Engineer: A histidine on a helix marks this site on a Clostridium protein with a putative Se/S carrier protein-like domain. The binder is an antibody Fv, numbered sequentially along each chain.

Target: MKEYYIIIFKNTHDVINGEKFLKEKGVKVNVMPTPALITQSCGISIKIDSEYIDMVKKFVEQDQLVVKNIYRRNDRGYTQL

Starting Fv: VH: EVQLVQSGAEVKKPGSSVKVSCKASGGTSNSYEVSWVRQAPGQGLEWMGGIIVVYDFINYAQKFQGRVTITADESTSTAYMELSSLRSEDTAVYYCARKVYKPDRDDISWGQGTLVTVSS VL: NFMLTQPHSVSESPGKTVTISCTRSSGSIGDDDVYWYQQRPGSAPTTVIYRNTNRPSGVPDRFSGSIDSSSNSASLTISGLKTEDEADYYCQSDDDERDAWVFGGGTKLTVL

Folding the sequences together gives this model.
Amino acid sequence: MKEYYIIIFKNTHDVINGEKFLKEKGVKVNVMPTPALITQSCGISIKIDSEYIDMVKKFVEQDQLVVKNIYRRNDRGYTQL
Amino acid sequence: EVQLVQSGAEVKKPGSSVKVSCKASGGTSNSYEVSWVRQAPGQGLEWMGGIIVVYDFINYAQKFQGRVTITADESTSTAYMELSSLRSEDTAVYYCARKVYKPDRDDISWGQGTLVTVSS
Amino acid sequence: NFMLTQPHSVSESPGKTVTISCTRSSGSIGDDDVYWYQQRPGSAPTTVIYRNTNRPSGVPDRFSGSIDSSSNSASLTISGLKTEDEADYYCQSDDDERDAWVFGGGTKLTVL
């Protein structure tokens, strides 16, 4: 499978604002149900392709995007960054 | 200012269903969630379920799972709640509450309420 | 699942200050945003506090919300009480893990 990343948010407010922010920055995003194995988060998350991960990490480091966690998904499953 | 207008009061027999509508008077470019909350006579507020409309993401309170169906029609800015297998205990005022997500705040509006009376 | 507990009733005189508590039974009060609603008799609820401490437009600044981690509670404080403040008040928390709303039992405020 092609590797991708899932951005986990605390709540719906952060998902909706995060989606809007990322789209405005030209990041291709897909909102999806949070995988069942990822707990203690709201039930929706944002999927991004691997090409955007370095950009998204920078937004988080600069406090422009508020996230709870980011997971990498590949053939071995989910790995929290 | 957005107004939420709910459908009118209903009198129902036990075992039947009711469908309550909640229409926003104006649209929004922001994403929003509609929750359904009921209040039995002399009682507190009780959450039944909600929908994040843009994602069609629906959750129901466990108490109502299997009896409640929540839907929305974005083209008409209207949300619906249908409660089936009605009992006398379902006599209540049913409210919709709409949360509009904005970058710097949440706008939360309430509909006027819909009285549903379940009696023989 | 967690519960929110409010006092059944509170009363205070016009011009005074009242505080209505909202105590969370499990997990931290700070884990999920807290909202406060006012409901006058025969009327729909209206929002007086969103996301713990913020007032919607049109809500007087004598209404304030706060969070206390040590007592695991939220509070609604109404200063300069007016007779029009007599209403039922509900706290509500988003349960982000279950994508649900949790209401407190409500508090009847009497202004005497």
């Amino acid at each position: 499978m092609k590797e991708y990343y899932i951005i986990i948010f605390k709540n719906t407010h952060d998902v909706i604002n995060g989606e809007k922010f990322l789209k405005e920055k030209g990041v291709k995003v897909n909102v999806m149900p949070t995988p069942a194995l990822i707990t203690q988060s709201c039930g929706i998350s944002i999927k991004i392709d691997s090409e955007y991960i370095d950009m998204v990490k920078k937004f988080v480091e600069q406090d422009q995007l508020v996230v709870k966690n980011i997971y990498r998904r590949n053939d071995r499953g989910y790995t929290q960054l | 200012e957005v107004q939420l207008v709910q459908s009118g009061a209903e009198v129902k027999k036990p075992g039947s269903s009711v469908k309550v509508s909640c229409k926003a008077s104006g649209g929004t470019s922001n994403s929003y969630e509609v929750s359904w909350v009921r209040q039995a006579p002399g009682q507190g507020l009780e959450w039944m379920g909600g929908i994040i409309v843009v994602y069609d993401f629906i959750n129901y309170a466990q108490k109502f799972q299997g009896r409640v169906t929540i839907t929305a029609d974005e083209s008409t800015s209207t949300a619906y709640m249908e409660l089936s297998s009605l009992r006398s205990e379902d006599t209540a005022v049913y409210y919709c509450a709409r949360k509009v997500y904005k970058p710097d705040r949440d706008d939360i509006s309430w509909g006027q309420g819909t009285l549903v009376t379940v009696s023989s | 699942n967690f519960m929110l507990t409010q006092p059944h009733s509170v009363s205070e005189s016009p011009g005074k200050t009242v505080t209505i508590s909202c105590t969370r039974s499990s997990g931290s009060i700070g884990d999920d945003d807290v909202y406060w609603y006012q409901q006058r008799p025969g009327s729909a609820p209206t929002t007086v506090i969103y996301r713990n401490t913020n007032r919607p437009s049109g809500v007087p600044d004598r209404f304030s919300g706060s969070i206390d981690s040590s007592s695991n509670s939220a509070s609604l404080t109404i200063s300069g009480l007016k007779t029009e403040d007599e209403a039922d008040y509900y706290c509500q928390s988003d349960d982000d893990e279950r994508d649900a709303w949790v209401f407190g039992g409500g508090t009847k405020l009497t202004v005497l």

Analyst: That histidine is target H13, which meets heavy Y101, heavy D106 and light R51. Binder residues are labelled heavy or light; all others are the target's. Every structure and outcome here is computed, with no laboratory measurement behind it.

Engineer: Tell me whether heavy Y101T with light G30Q/E97D affects binding.

Analyst: It seems to: predicted binding weakens. Originally, heavy Y101 lies against T12, H13 and I16, light G30 grazes K10, and light E97 rests on Q40. The variant cannot be placed reliably. Threonine probably covers less of the helix than tyrosine, though its effect isn't isolated.

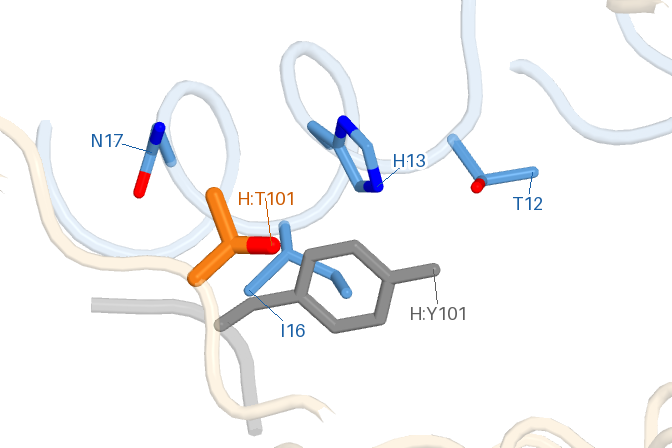
Heavy Y101T, with the old side chain gray, the new one orange, and target T12, H13, I16 and N17 blue. Each close-up shows one of several predicted models, with close polar atoms joined by dashes; the text follows the consensus of the predictions, so the two can differ.

Engineer: Would heavy Y55R with light D31T/D96S make the binder better?

Analyst: Probably not; it looks far worse. Heavy Y55 in CDR-H2 nestles against I16, V31 and I44 and hydrogen-bonds to E19. The light D31 backbone bonds to K10, and light D96 touches N11. No dependable pose emerges afterward, but charged arginine plausibly suits that largely hydrophobic patch poorly.

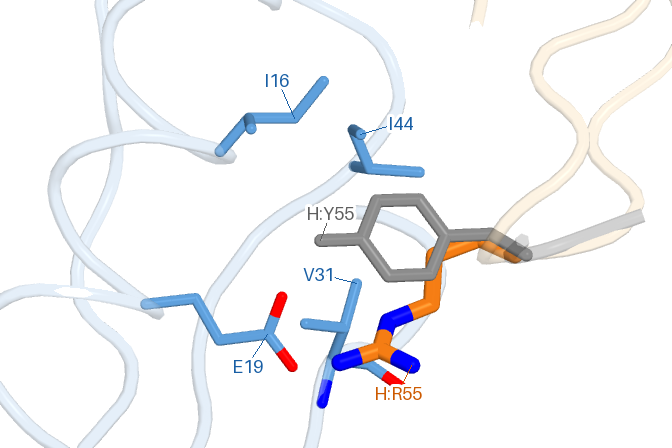
Heavy Y55R, overlaid on the earlier pose, beside target I16, E19, V31 and I44.

Engineer: What would you expect from heavy I52L/F57S?

Analyst: Expect weaker binding, likely. Heavy I52 contacts T12, while heavy F57 covers G43 and I44. The new arrangement is uncertain, though small, polar serine probably cannot replace a ring lying over glycine and isoleucine.

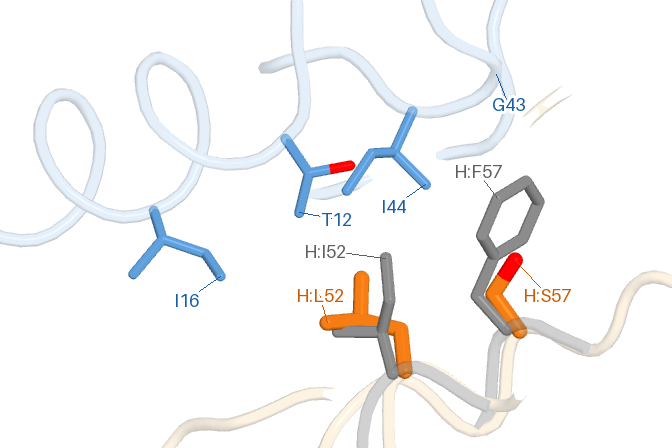
Heavy I52L/F57S, overlaid on the earlier pose, beside target T12, I16, G43 and I44.

Engineer: Does heavy D106S with light E97S/D99L affect binding?

Analyst: It doesn't appear to in the prediction, so the starting design stays. Heavy S106 keeps the hydrogen bond to H13. Light S97 leaves Q40 and skims S41 through G43, while light L99 trades a bond to the G43 backbone for packing against G43 and I44. New hydrogen bonds from heavy P103 to H13 and light D96 to T12 may help offset the losses.

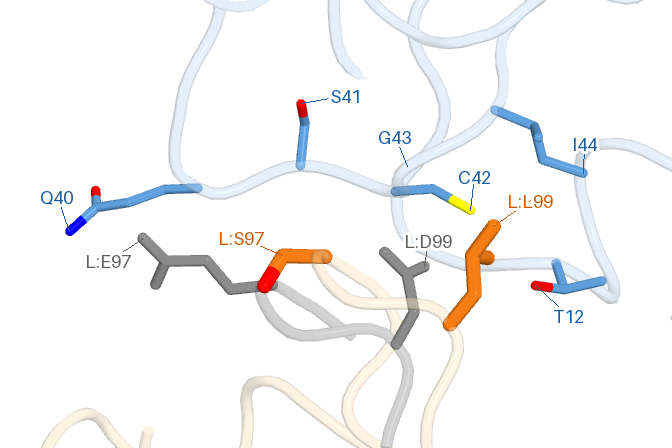
Light E97S/D99L near target Q40, S41, C42, G43 and I44.

Engineer: Would heavy F57I/Y101T with light R51Q be an improvement?

Analyst: Probably not; it looks much worse. It removes the rings over G43 and I44 and over the helix, along with the arginine bonded to H13. With no trustworthy pose, I can only infer that too much support goes at once.

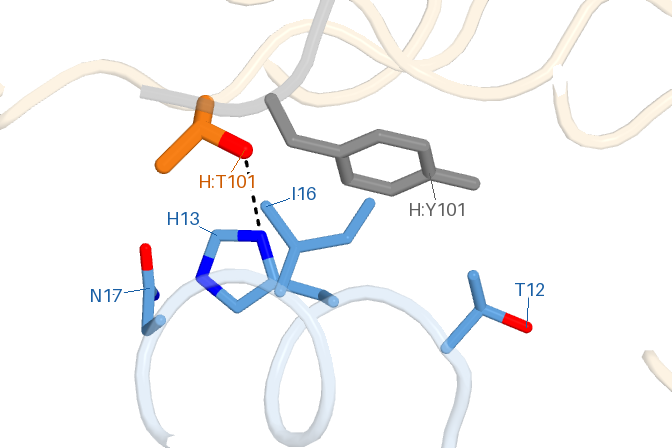
Heavy Y101T beside target T12, H13, I16 and N17.

Engineer: What should I expect from heavy N30L with light E97R?

Analyst: Expect stronger binding, probably; this becomes the best design so far. Light R97 in CDR-L3 still rests on Q40 and adds a hydrogen bond, as suits a long donor beside an amide. Heavy position 30 has no stable contact either way, so arginine is the likelier contributor, though the two aren't separated.

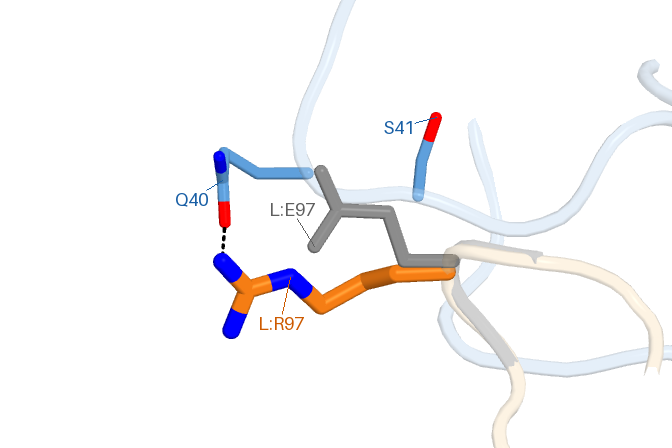
Light E97R beside target Q40 and S41.

Engineer: On that background, does heavy F57S with light R51L/D99H change binding?

Analyst: It seems to: modelled binding weakens sharply. Heavy S57 only brushes I44, and light L51 lets go of H13. Light H99 keeps the G43 bond and adds one to T12, but the pose shifts, costing packing by heavy I52 on T12 and light R97 on Q40. The gains apparently cannot cover the losses.

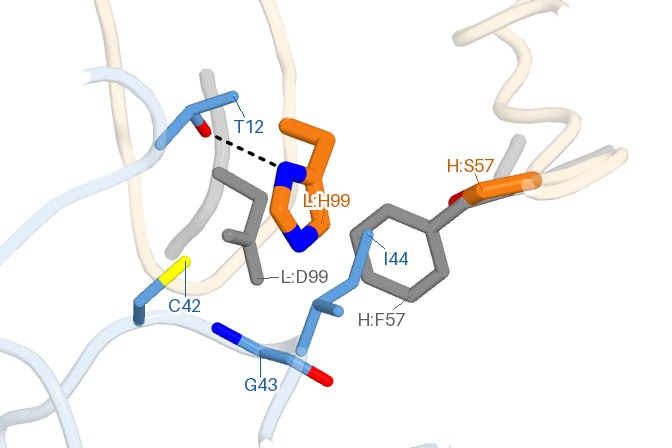
Light D99H and heavy F57S near target T12, C42, G43 and I44.

Engineer: Would light D33Q/R97T/D99R help?

Analyst: Probably not; it looks worse. Light position 33 still only grazes N11. Light T97 swaps Q40 for the S41 backbone, and light R99 lies against G43 and I44 without the former hydrogen bond. Leucine also lacks that bond, so lost packing by heavy S31, I52 and Y55 may matter more.

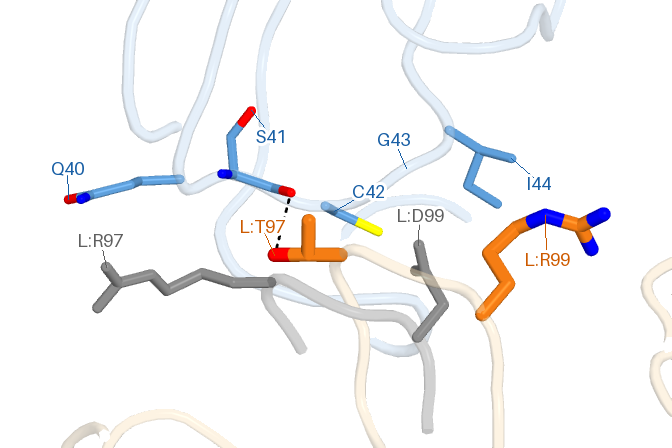
Light R97T/D99R along target Q40 through I44.

Engineer: What would heavy F57V/P103Q with light D96N do?

Analyst: Expect weaker binding, likely. Heavy V57 loses G43 and hardly reaches I44, while heavy position 103 remains marginal to the helix. Light N96 keeps N11 and gains a bond to the K10 backbone, leaving the missing ring as the main suspect.

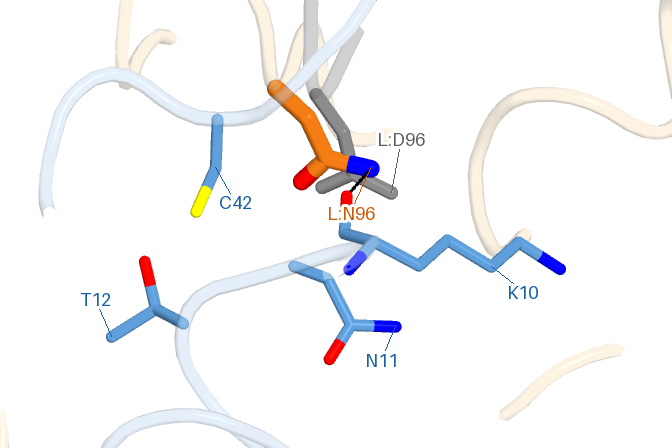
Light D96N beside target K10, N11, T12 and C42.

Engineer: Tell me whether heavy L30D/S31P/V53P affects binding.

Analyst: It seems to: predicted binding improves greatly, and all three mutations carry forward. Heavy P31 touches I16 as serine does, heavy positions 30 and 53 still lack persistent contacts, and heavy I52 loses T12. These contacts don't explain the gain. Prolines may stiffen CDR-H1 and CDR-H2 in a useful shape, but that is conjecture.

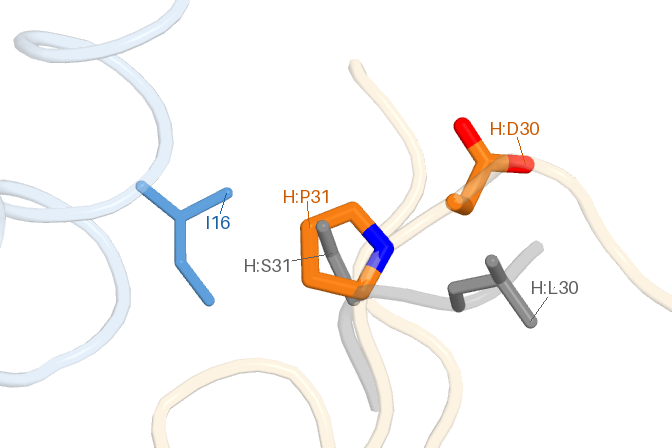
Heavy L30D/S31P near target I16.

Engineer: Would heavy Y101N with light D33Q/D99N improve on that?

Analyst: Probably not; it looks far worse. Beforehand, heavy Y101 spans T12, H13 and I16, light D33 brushes H13, and light D99 bonds to the G43 backbone. The variant's placement is unresolved, but asparagine, like threonine, probably offers the helix too little surface.

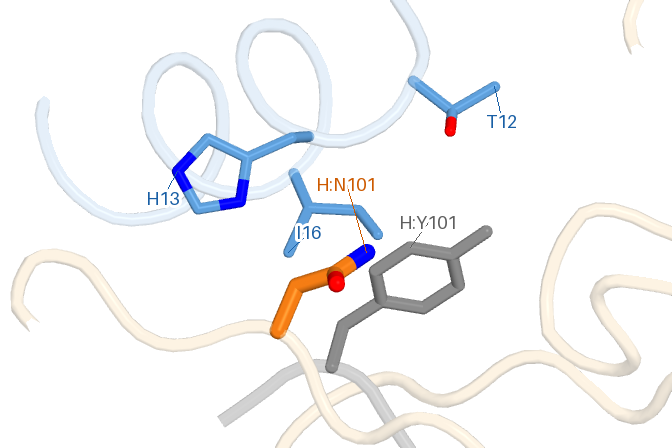
Heavy Y101N beside target T12, H13 and I16.

Engineer: What would you expect from heavy D106T with light D99E?

Analyst: Expect much weaker binding, likely. Heavy T106 loses aspartate's hydrogen bond and packing with H13. Since serine keeps that bond, threonine's branching may interfere. Light E99 retains G43 and bonds to T12, but heavy Y101 loses T12 and light R97 loses its Q40 bond, so either mutation could be responsible.

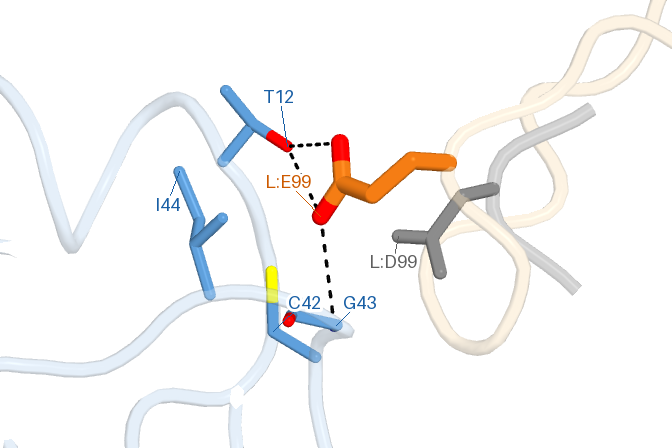
Light D99E near target T12, C42, G43 and I44.

Engineer: Does heavy P31W/F57T/P103Y alter binding?

Analyst: It seems to: computed binding falls steeply. In the best design so far, heavy P31 meets I16, heavy F57 covers G43 and I44, and heavy P103 skims K20. No credible pose remains. Losing phenylalanine, or replacing rigid prolines with bulky rings, could account for it.

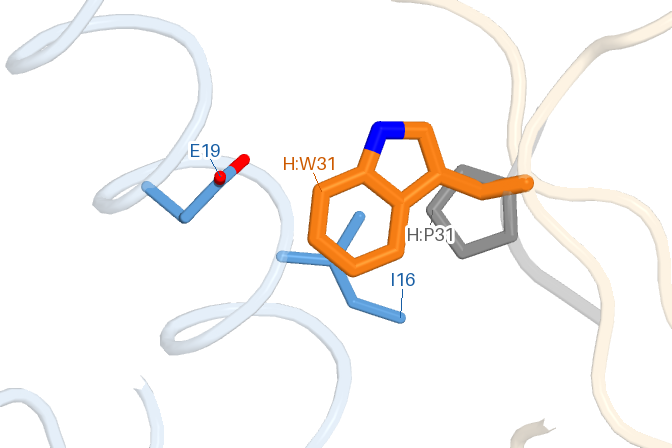
Heavy P31W beside target I16 and E19.

Engineer: Would heavy K99R with light D33Y/R97E make the binder better?

Analyst: Probably, yes; it becomes the best design so far. Light Y33 in CDR-L1 turns a glancing contact with H13 into packing, and heavy R99 now just reaches H13. Light E97 stays against Q40 without arginine's hydrogen bond. A ring beside the histidine plausibly outweighs that loss, though no mutation earns sole credit.

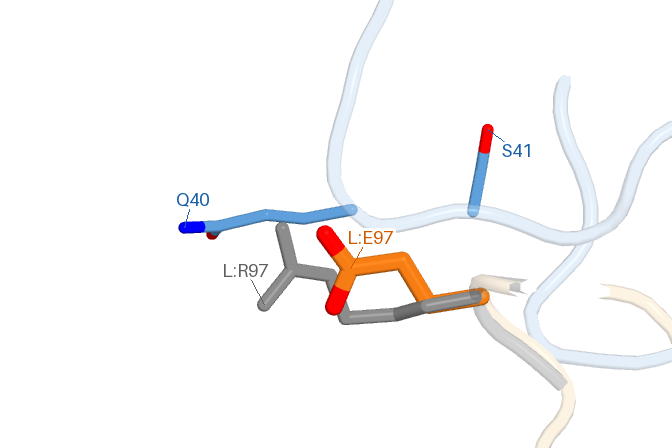
Light R97E beside target Q40 and S41.

Engineer: What should I expect from light E97H/D99E?

Analyst: Expect weaker binding, likely. Light H97 leaves Q40 for the S41 backbone, while light E99 again keeps G43 and adds a bond to T12. The contacts give no clear cause, since the light S97 variant also leaves Q40 without apparent cost.

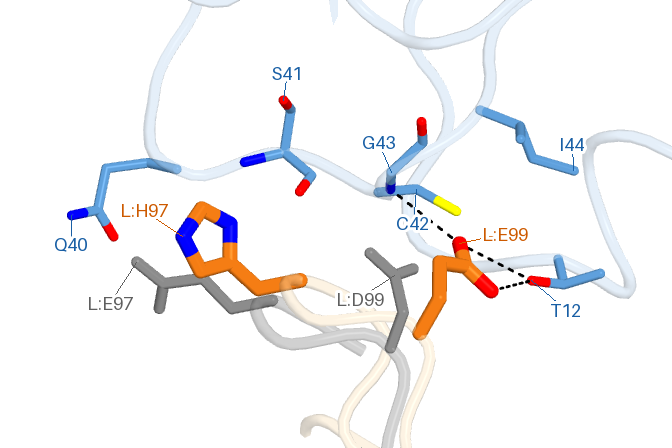
Light E97H/D99E near target T12, Q40, S41 and G43.

Engineer: Which design comes out best overall?

Analyst: The one carrying heavy N30D/S31P/V53P/K99R and light D33Y, with light E97 as at the start. It is predicted to bind far better than the starting Fv. Its confidently modelled interface also shows a salt bridge from heavy D30 to K20 and a hydrogen bond from light Y35 to H13.

Final Fv: VH: EVQLVQSGAEVKKPGSSVKVSCKASGGTSDPYEVSWVRQAPGQGLEWMGGIIPVYDFINYAQKFQGRVTITADESTSTAYMELSSLRSEDTAVYYCARRVYKPDRDDISWGQGTLVTVSS VL: NFMLTQPHSVSESPGKTVTISCTRSSGSIGDDYVYWYQQRPGSAPTTVIYRNTNRPSGVPDRFSGSIDSSSNSASLTISGLKTEDEADYYCQSDDDERDAWVFGGGTKLTVL

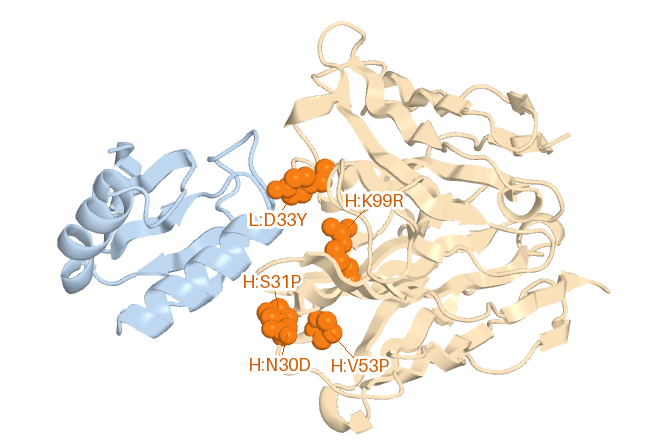
The final complex, with the target pale blue, the binder pale orange, and side chains differing from the start as orange spheres.

Engineer: So what does this target want from a binder?

Analyst: The predictions favor aromatic cover: heavy Y55 over I16, V31 and I44 with a bond to E19, heavy F57 over G43 and I44, and heavy Y101 along the helix. Around H13, they favor packing from light Y33 and R51, with hydrogen bonds from light Y35 and a short, polar side chain like heavy D106. Acidic heavy D30 and prolines at heavy 31 and 53 are favored as a group.

Light D96, E97 and D99 meet the target's loops at N11, Q40 and G43, and light 97 accepts either charge. Because the mutations come in groups, individual blame is tentative, but the predictions argue against replacing those heavy-chain rings, giving up H13 contacts, or lengthening light D99 to glutamate for an extra hydrogen bond.